# A minibinder against a Chitinophagaceae response regulatory domain

A phenylalanine stood on one of the target's helices, with a short hydrophobic strand, a pair of prolines and a run of glutamates elsewhere in the same site. The target was a response regulatory domain-containing protein from Chitinophagaceae, and the binder was a helical miniprotein of 93 residues. Every structure and outcome you will meet here came from computation, and none from experiment.

The target's sequence was: MVTPDKIRKKILLAEDDPDDRGFFFQFLNNRADLVLLPPVENGEEVFEYLAKAHNGTFPDLIILDQNMPKCNGLQTLTILKNNIQYKKIPVFMYSTYTDDYLVKKSMQLGARSVLEKPFSPEGYHKMINEMLELI

The binder began as: SAEAPRKITERNALKQLSMAEKGLREVEEALKANPNDEKLLRQALSLVENIIITFEFLISKAEESGKKGDAERYRKRKAEAEKTRAELERRLQ

The predicted pose of the binder on its target:
């Protein structure tokens, strides 16, 4: 039996908007090179997920929405990159609106890249392809 | 809070499972018309793999919460998905 977990990239999405979580899955769920981990809704849940993850469920990359209530994307990024266990995980920020401040701050804090949220299936595939090139 | 049941992440996993199962049914319907379509077979395989990993998450959460009945039910459904995966892999050889 072939297990593809080492050749497929496991993606954890942190996104509080249920429609955006739905679009992410809807547009990407049939890609053979991905495993879409159950998404979380804020930064606290990212850490709860990571604390309980094992080899089969540990993410190869994390995508953070900046606009989450309470523990937003930048706060979550800061904590991830200051934790010795998690700082090696590639983290991507995505946002409906990306300005120079968000980009500069995210990169200073250790984000692998910052991207605008797509609004089409083609856009989601392009975003993911860019992320996969950077890990 | 940290002590609350992790209902939010479990709900998201269950919703994702439902979407993956719906997607798999749609691809399986398309495969009736084109049974050897490699693209469709690979799409089905990807959906089944997502179903399997989602069940692994649900099993872990159920075990953590002491919900052994739920964990056993998820294991049975995961085993069914693993059989589907093996069949799809055979069809792609």
């Amino acid at each position: 039996m072939v297990t593809p977990d080492k050749i497929r990239k496991k993606i954890l999405l942190a996104e509080d908007d249920p429609d955006d979580r739905g679009f992410f899955f809807q547009f990407l769920n049939n890609r053979a090179d991905l495993v879409l981990l159950p998404p979380v809704e804020n930064g606290e849940e990212v850490f709860e997920y990571l604390a309980k993850a094992h080899n089969g469920t540990f993410p190869d990359l994390i995508i953070l929405d900046q606009n989450m209530p309470k523990c937003n994307g930048l706060q979550t990024l800061t904590i991830l990159k200051n934790n010795i266990q998690y700082k090696k995980i590639p983290v991507f920020m995505y946002s409906t609106y990306t300005d120079d401040y968000l980009v500069k701050k995210s990169m200073q804090l250790g984000a692998r890249s910052v991207l605008e949220k797509p609004f089409s299936p083609e856009g989601y595939h392009k975003m993911i392809n860019e992320m996969l090139e950077l890990i | 809070s940290a002590e609350a049941p992790r209902k939010i992440t479990e709900r998201n996993a269950l919703k994702q499972l439902s979407m993956a199962e719906k997607g798999l049914r749609e691809v399986e319907e398309a495969l009736k018309a084109n049974p050897n379509d490699e693209k469709l077979l690979r799409q089905a395989l990807s959906l089944v793999e997502n179903i399997i990993i989602t069940f692994e998450f649900l099993i872990s959460k159920a075990e953590e919460s002491g919900k052994k009945g739920d964990a056993e039910r998820y294991r049975k459904r995961k085993a069914e998905a693993e059989k589907t995966r093996a069949e799809l892999e055979r069809r792609l050889q």

This starting design had no reliable predicted pose. Each mutant was built on, and compared with, the best design so far, which I will call the incumbent. Substitutions always refer to the binder.

## Along the binder's helices

We began with N12F, N50L and F57M, and the predicted call was worse. Two asparagines, in helices 1 and 2, became hydrophobic, and a helix 2 ring became a flexible chain. Neither design docked convincingly, so no contacts could explain the result.

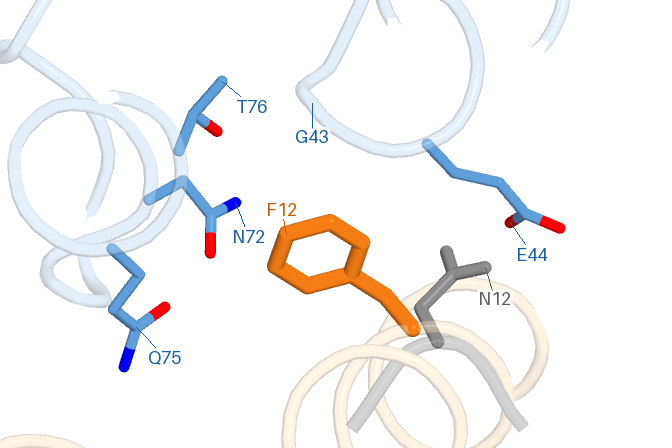
N12F, with the old binder laid onto the new pose near target G43, E44, N72, Q75 and T76; in close-ups the old side chain is gray, the new one orange and the target blue. These views use one predicted model apiece and draw its polar contacts as dashes; only those that persist from model to model count as bonds in the text.

The R6D, I8E and A20I substitutions compromised predicted affinity. They made helix 1 more acidic and enlarged a small side chain, but the binder still found no settled position.

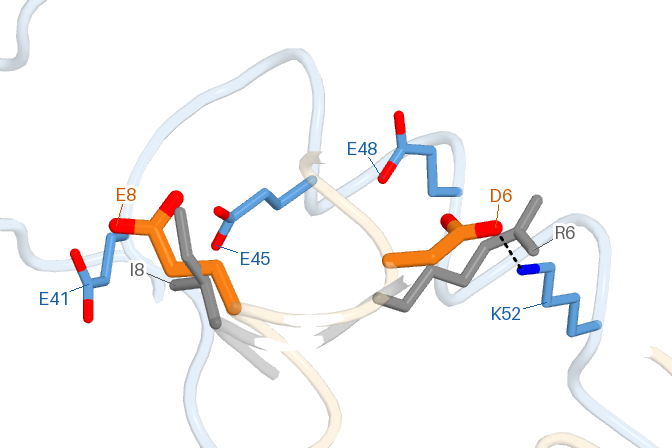
I8E and R6D, with target E41, E45, E48 and K52.

M19R, Q43M and E89R probably made a worse binder, by the prediction. With one substitution in each helix and no dependable pose, I cannot separate their effects.

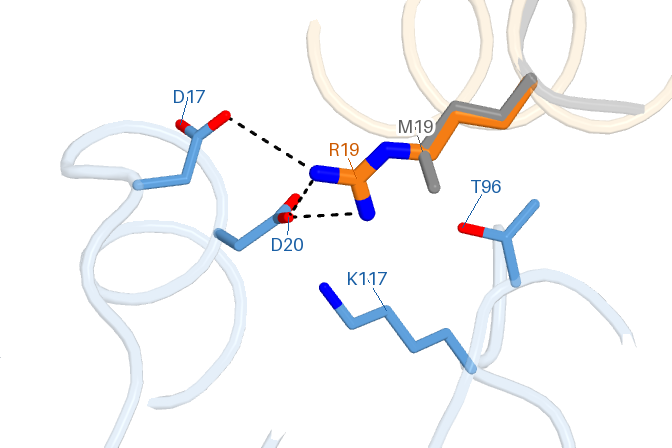
M19R, with the old binder laid onto the new pose near target D17, D20, T96 and K117.

Once N12R was introduced, the modelled interaction weakened. This time a long cation alone replaced the helix 1 asparagine, and the docking remained uncertain.

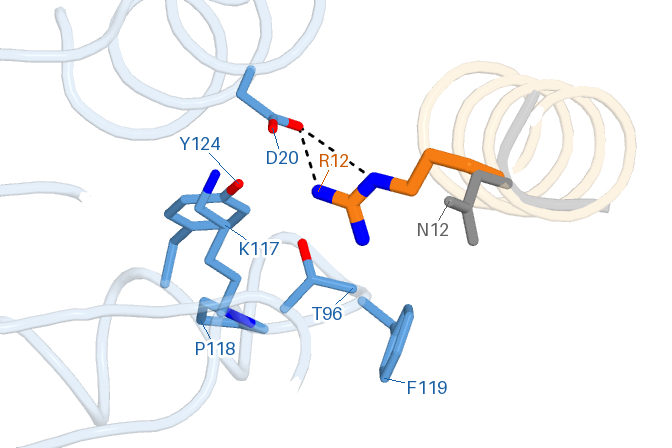
N12R, with the old binder laid onto the new pose near target D20, T96, K117, P118, F119 and Y124.

For L47F, N50L and E64R, the computed call was worse. Helix 2 gained hydrophobic bulk and a reversed charge without gaining a credible pose. The starting design remained the incumbent.

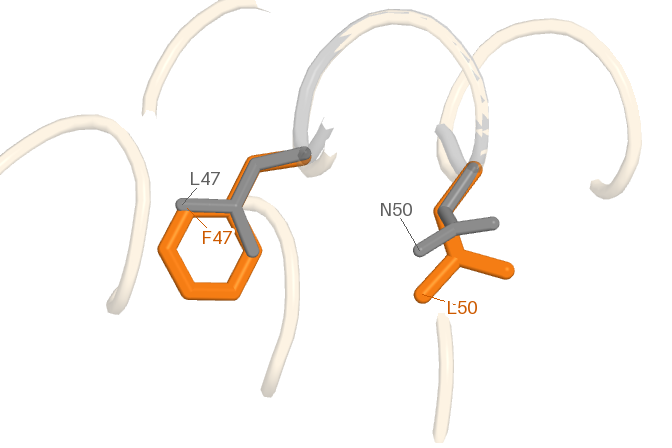
N50L and L47F, with the old binder laid onto the new pose and no target residue close enough to draw.

The Q43H, I53V and E64D substitutions greatly boosted predicted affinity, and a defined pose appeared along helix 2. Binder H43 hydrogen-bonded to target N29 and rested against N30. Binder V53 packed on target V35 and L37, while binder D64 formed a salt bridge with target K52.

Notice the matching chemistry: a polar ring at loop amides, a compact hydrocarbon on hydrophobic residues, and an acid at a lysine. The three arrived together, so this mutant could not divide the credit. It became the incumbent.

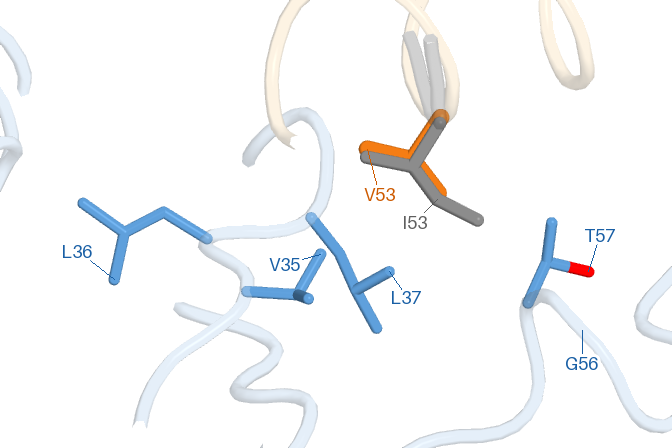
I53V, with target V35, L36, L37, G56 and T57.

## Around target F25, R8 and N29

M19I was predicted to give a worse binder. Both side chains, on helix 1, packed against target F25, so the contacts did not explain the drop. Perhaps flexible methionine fitted the ring better than a branched isoleucine could.

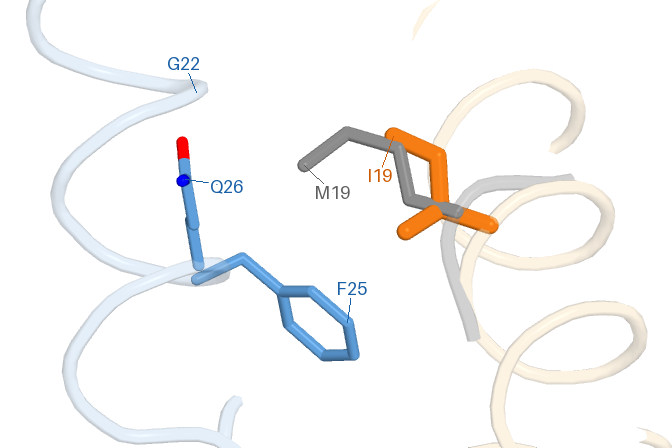
M19I, with target G22, F25 and Q26.

With E49D in place, the modelled interaction weakened. The helix 2 glutamate had lain against target R8, and aspartate kept that contact and added a salt bridge. Binder R11 also paired with target E41, and binder V53 reached target T57. However, binder R85 now sat near target R8, and repulsion between those arginines may have outweighed the gains.

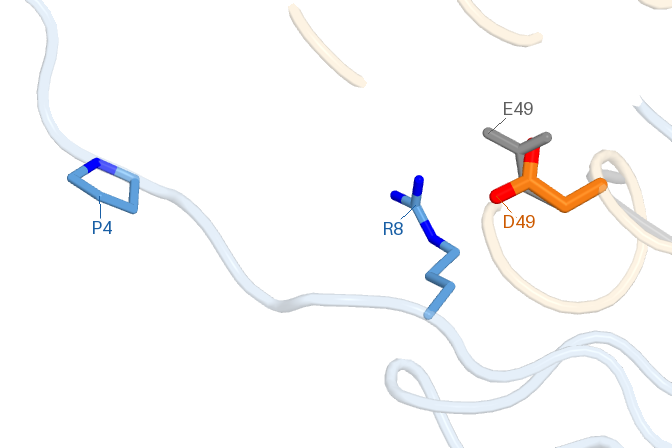
E49D, with target P4 and R8.

For E49D, E56T and F57S together, the predicted call was far worse. In the incumbent, these helix 2 positions had touched target R8, target T57, and target P38 and Y49, respectively. The mutant no longer docked reliably. Since E49D alone had preserved a pose, the other substitutions probably contributed, and trading a packed ring for serine was a plausible cause.

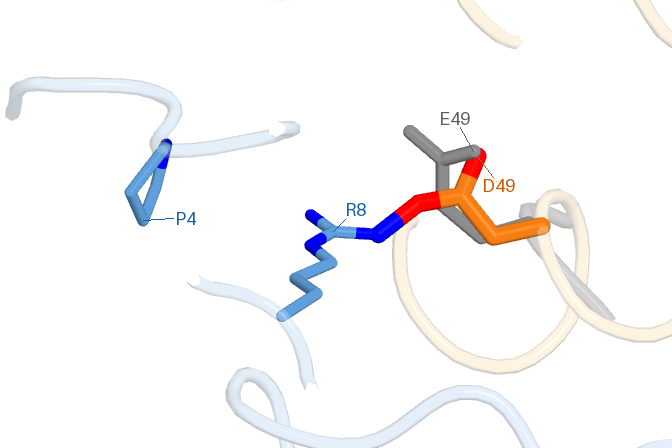
E49D in the triple mutant, with target P4 and R8.

The H43E substitution severely compromised predicted affinity. Histidine had supplied a hydrogen bond to target N29 and packing against N30, and with glutamate the whole pose became uncertain. Here a single substitution was responsible. I infer that this loop suited histidine's flat, usually neutral ring much better than a flexible acid.

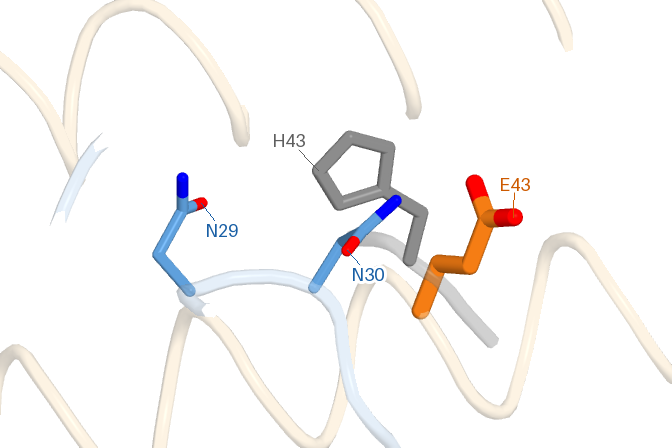
H43E, with target N29 and N30.

K61I was predicted to give a better binder. Neither side chain at this helix 2 position held a steady contact with the target, although binder V53 gained packing on target T57. That contact had also appeared with E49D, so it was hardly a full explanation, and the benefit may have been indirect. We carried K61I forward.

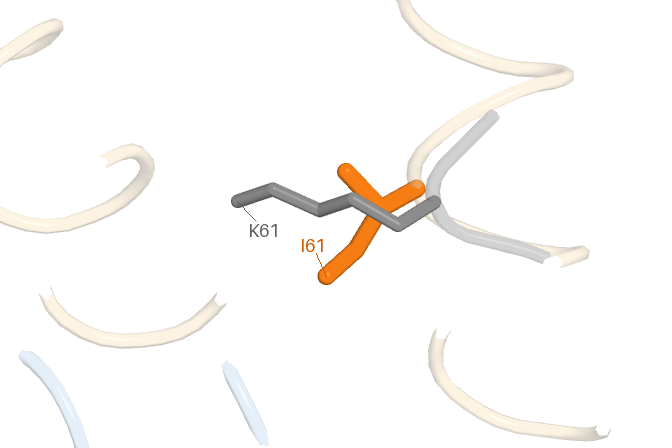
K61I, with no target residue close enough to draw.

Once A20R and L45F were introduced, the modelled interaction weakened sharply. Binder A20, on helix 1, had only grazed target F25, and binder L45, on helix 2, had just brushed target R8. With both enlarged, no dependable pose remained. Crowding was possible, but I cannot assign it to either position.

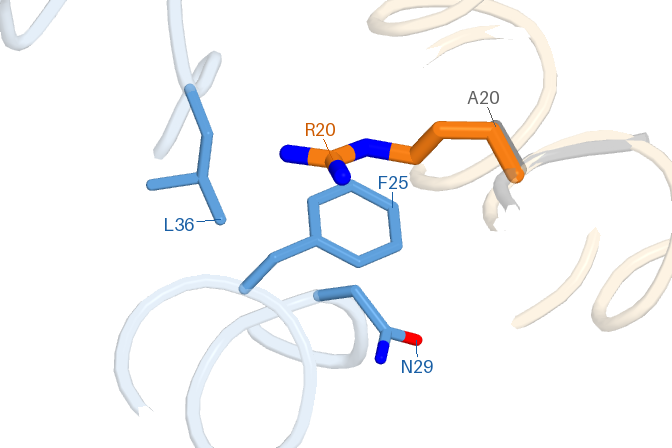
A20R, with the mutant laid onto the earlier pose beside target F25, N29 and L36.

## The prolines and the acidic helix

For P5L and Q16F, both in helix 1, the predicted call was far better. Proline had made no lasting contact, whereas leucine lay against target E44, E45 and E48, presumably along their hydrocarbon stems. Glutamine had touched target F25 and hydrogen-bonded to the backbone of L36. Phenylalanine gave up that bond but spread across F25, L36, L37, P38 and P39, a nonpolar surface well suited to a ring.

Nearby, binder T9 gained target E48 and binder L47 gained target F25. Binder S46 exchanged a hydrogen bond to the target's N29 backbone for one to R8, and binder I8 drew back from target E45. The credit belonged to the pair, and this mutant became the incumbent.

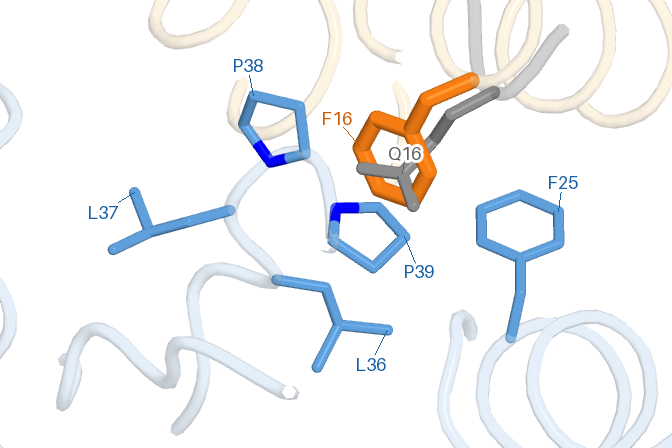
Q16F, with target F25, L36, L37, P38 and P39.

The T9N, A13V and L47Q substitutions cut predicted affinity heavily. On helix 1, position 9 went from packing on target E48 to glancing contact with E45 and E48, while position 13 stayed on target P38. On helix 2, glutamine 47 formed hydrogen bonds to target N29 but lost leucine's contact with F25.

Binder L5 also lost target E45, and binder S46 lost its bond to target R8. New contacts from binder L45 and E56 did not make up the difference. Poorer packing may have been the cost, though no substitution was isolated.

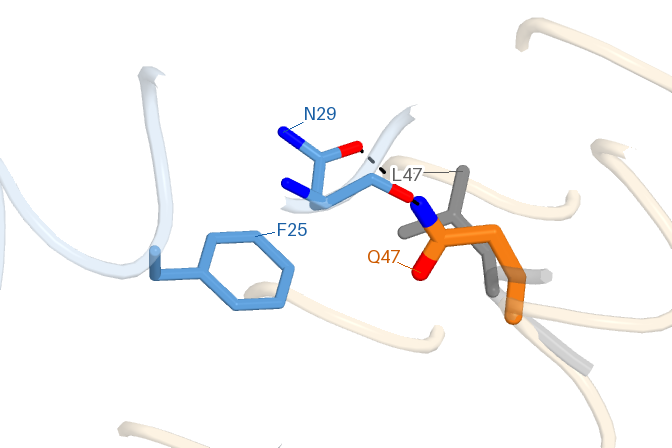
L47Q, with target F25 and N29.

A20E was probably a neutral change in predicted binding. Glutamate packed on target F25 as alanine had, while small contacts elsewhere came and went. So this helix 1 position could accept a longer side chain, perhaps because its charged tip could face solvent. We kept alanine.

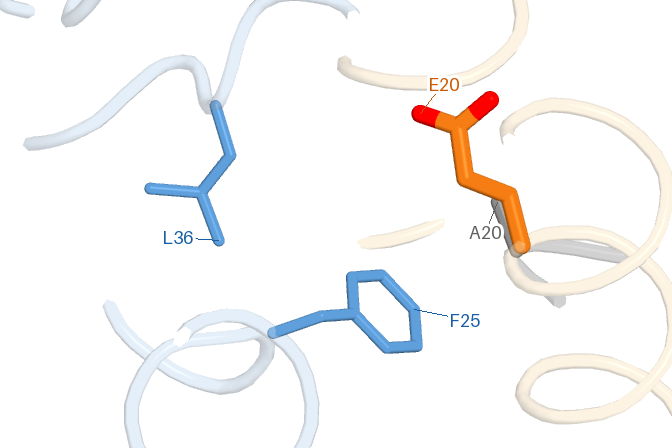
A20E, with target F25 and L36.

Once T9H was introduced, the modelled interaction weakened drastically. Threonine had packed on target E48; histidine reached E45, E48 and Y49 and hydrogen-bonded to the E45 backbone. But look at the rest of the binder. L5 lost target E45, S46 traded its bond to target R8 for the N29 backbone, and D64 lost packing on target K52. The larger ring may have shifted the binder, winning local contacts at the expense of the overall fit.

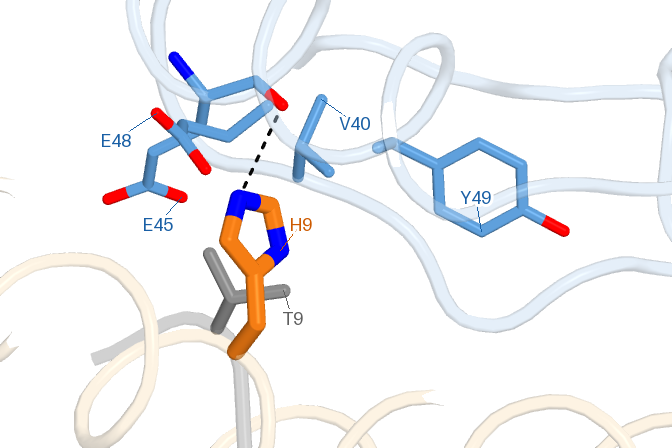
T9H, with target V40, E45, E48 and Y49.

## The hydrophobic patch and its rim

For F16W, L47Y and E56D, the computed call was worse. Tryptophan covered the same patch as phenylalanine and added a hydrogen bond to the target's L36 backbone. Tyrosine kept leucine's contacts with target F25 and N29 and added a bond to N29. Aspartate, like glutamate, touched target H54. The contacts did not account for the decline, although the bulkier rings may have fitted less comfortably.

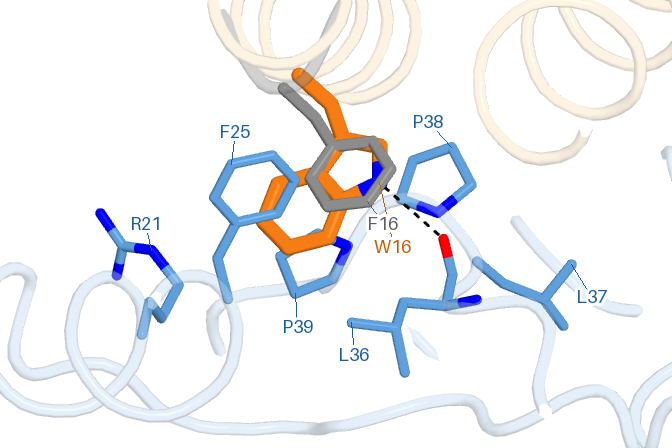
F16W, with target R21, F25, L36, L37, P38 and P39.

The L5V, I8L and E38V substitutions left predicted affinity about the same. On helix 1, valine 5 still met target E44, E45 and E48, and leucine 8 sat more firmly on E45 than isoleucine had. Position 38, on helix 2, made no steady contact either way. This rim appeared to tolerate aliphatic swaps, and the incumbent stayed.

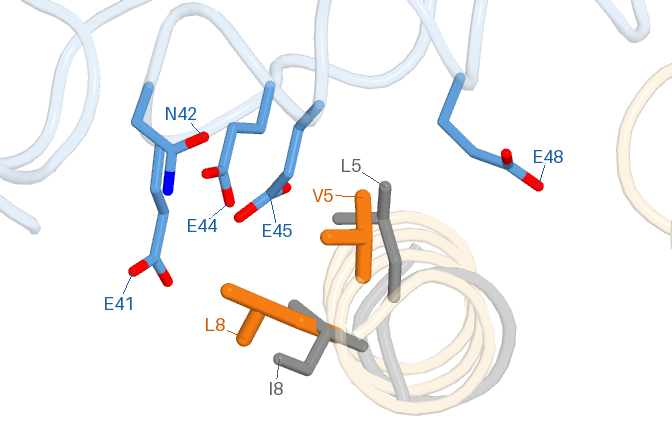
L5V and I8L, with target E41, N42, E44, E45 and E48.

A13E, E38D and E49M were predicted to give a far worse binder. Binder A13 had packed on target P38 and binder E49 on target R8, while binder E38 had no regular partner. The mutant lost its defined pose. Pressing a charge against proline, or removing the acid beside arginine, could each have contributed.

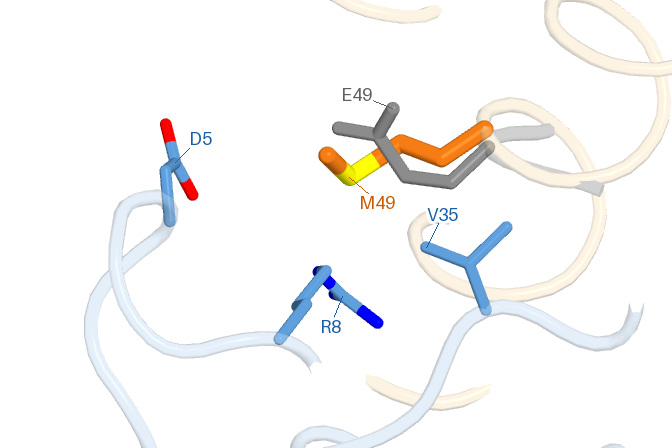
E49M, with the mutant laid onto the earlier pose beside target D5, R8 and V35.

## The whole interface

The best design carried P5L, Q16F, Q43H, I53V, K61I and E64D. It was predicted to bind far better than the start, with a confidently modelled interface.

Its sequence was: SAEALRKITERNALKFLSMAEKGLREVEEALKANPNDEKLLRHALSLVENIIVTFEFLISIAEDSGKKGDAERYRKRKAEAEKTRAELERRLQ

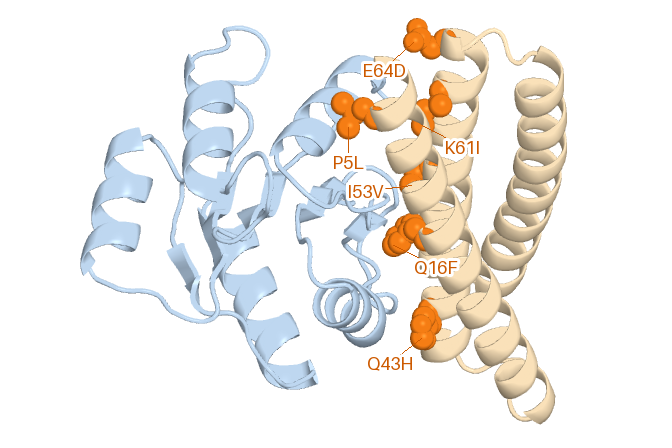
The final complex, with the target pale blue, the binder pale orange and side chains that differ from the start as orange spheres.

So what did this target want? The predictions favored nonpolar cover for its F25 and L36–P39 patch: phenylalanine at binder position 16, supported by M19, L47 and a small A13. Binder V53 and F57 extended that packing toward target V35 and Y49. Along the target's acidic helix, they favored leucine or valine at binder position 5 and threonine at 9.

At the polar edges, they favored binder H43 at target N29 and N30, binder S46 and E49 at target R8, and binder D64 at target K52. Isoleucine at 61 helped without steady contact. Several of these preferences rested on grouped substitutions or on modelled contacts alone.

The clearest things to avoid were glutamate at binder position 43 and histidine at 9, followed by isoleucine at 19 and aspartate at 49. Added hydrogen bonds and salt bridges repeatedly came with weaker predicted binding, so the predictions favored preserving the fit of the whole interface over gaining one more polar contact.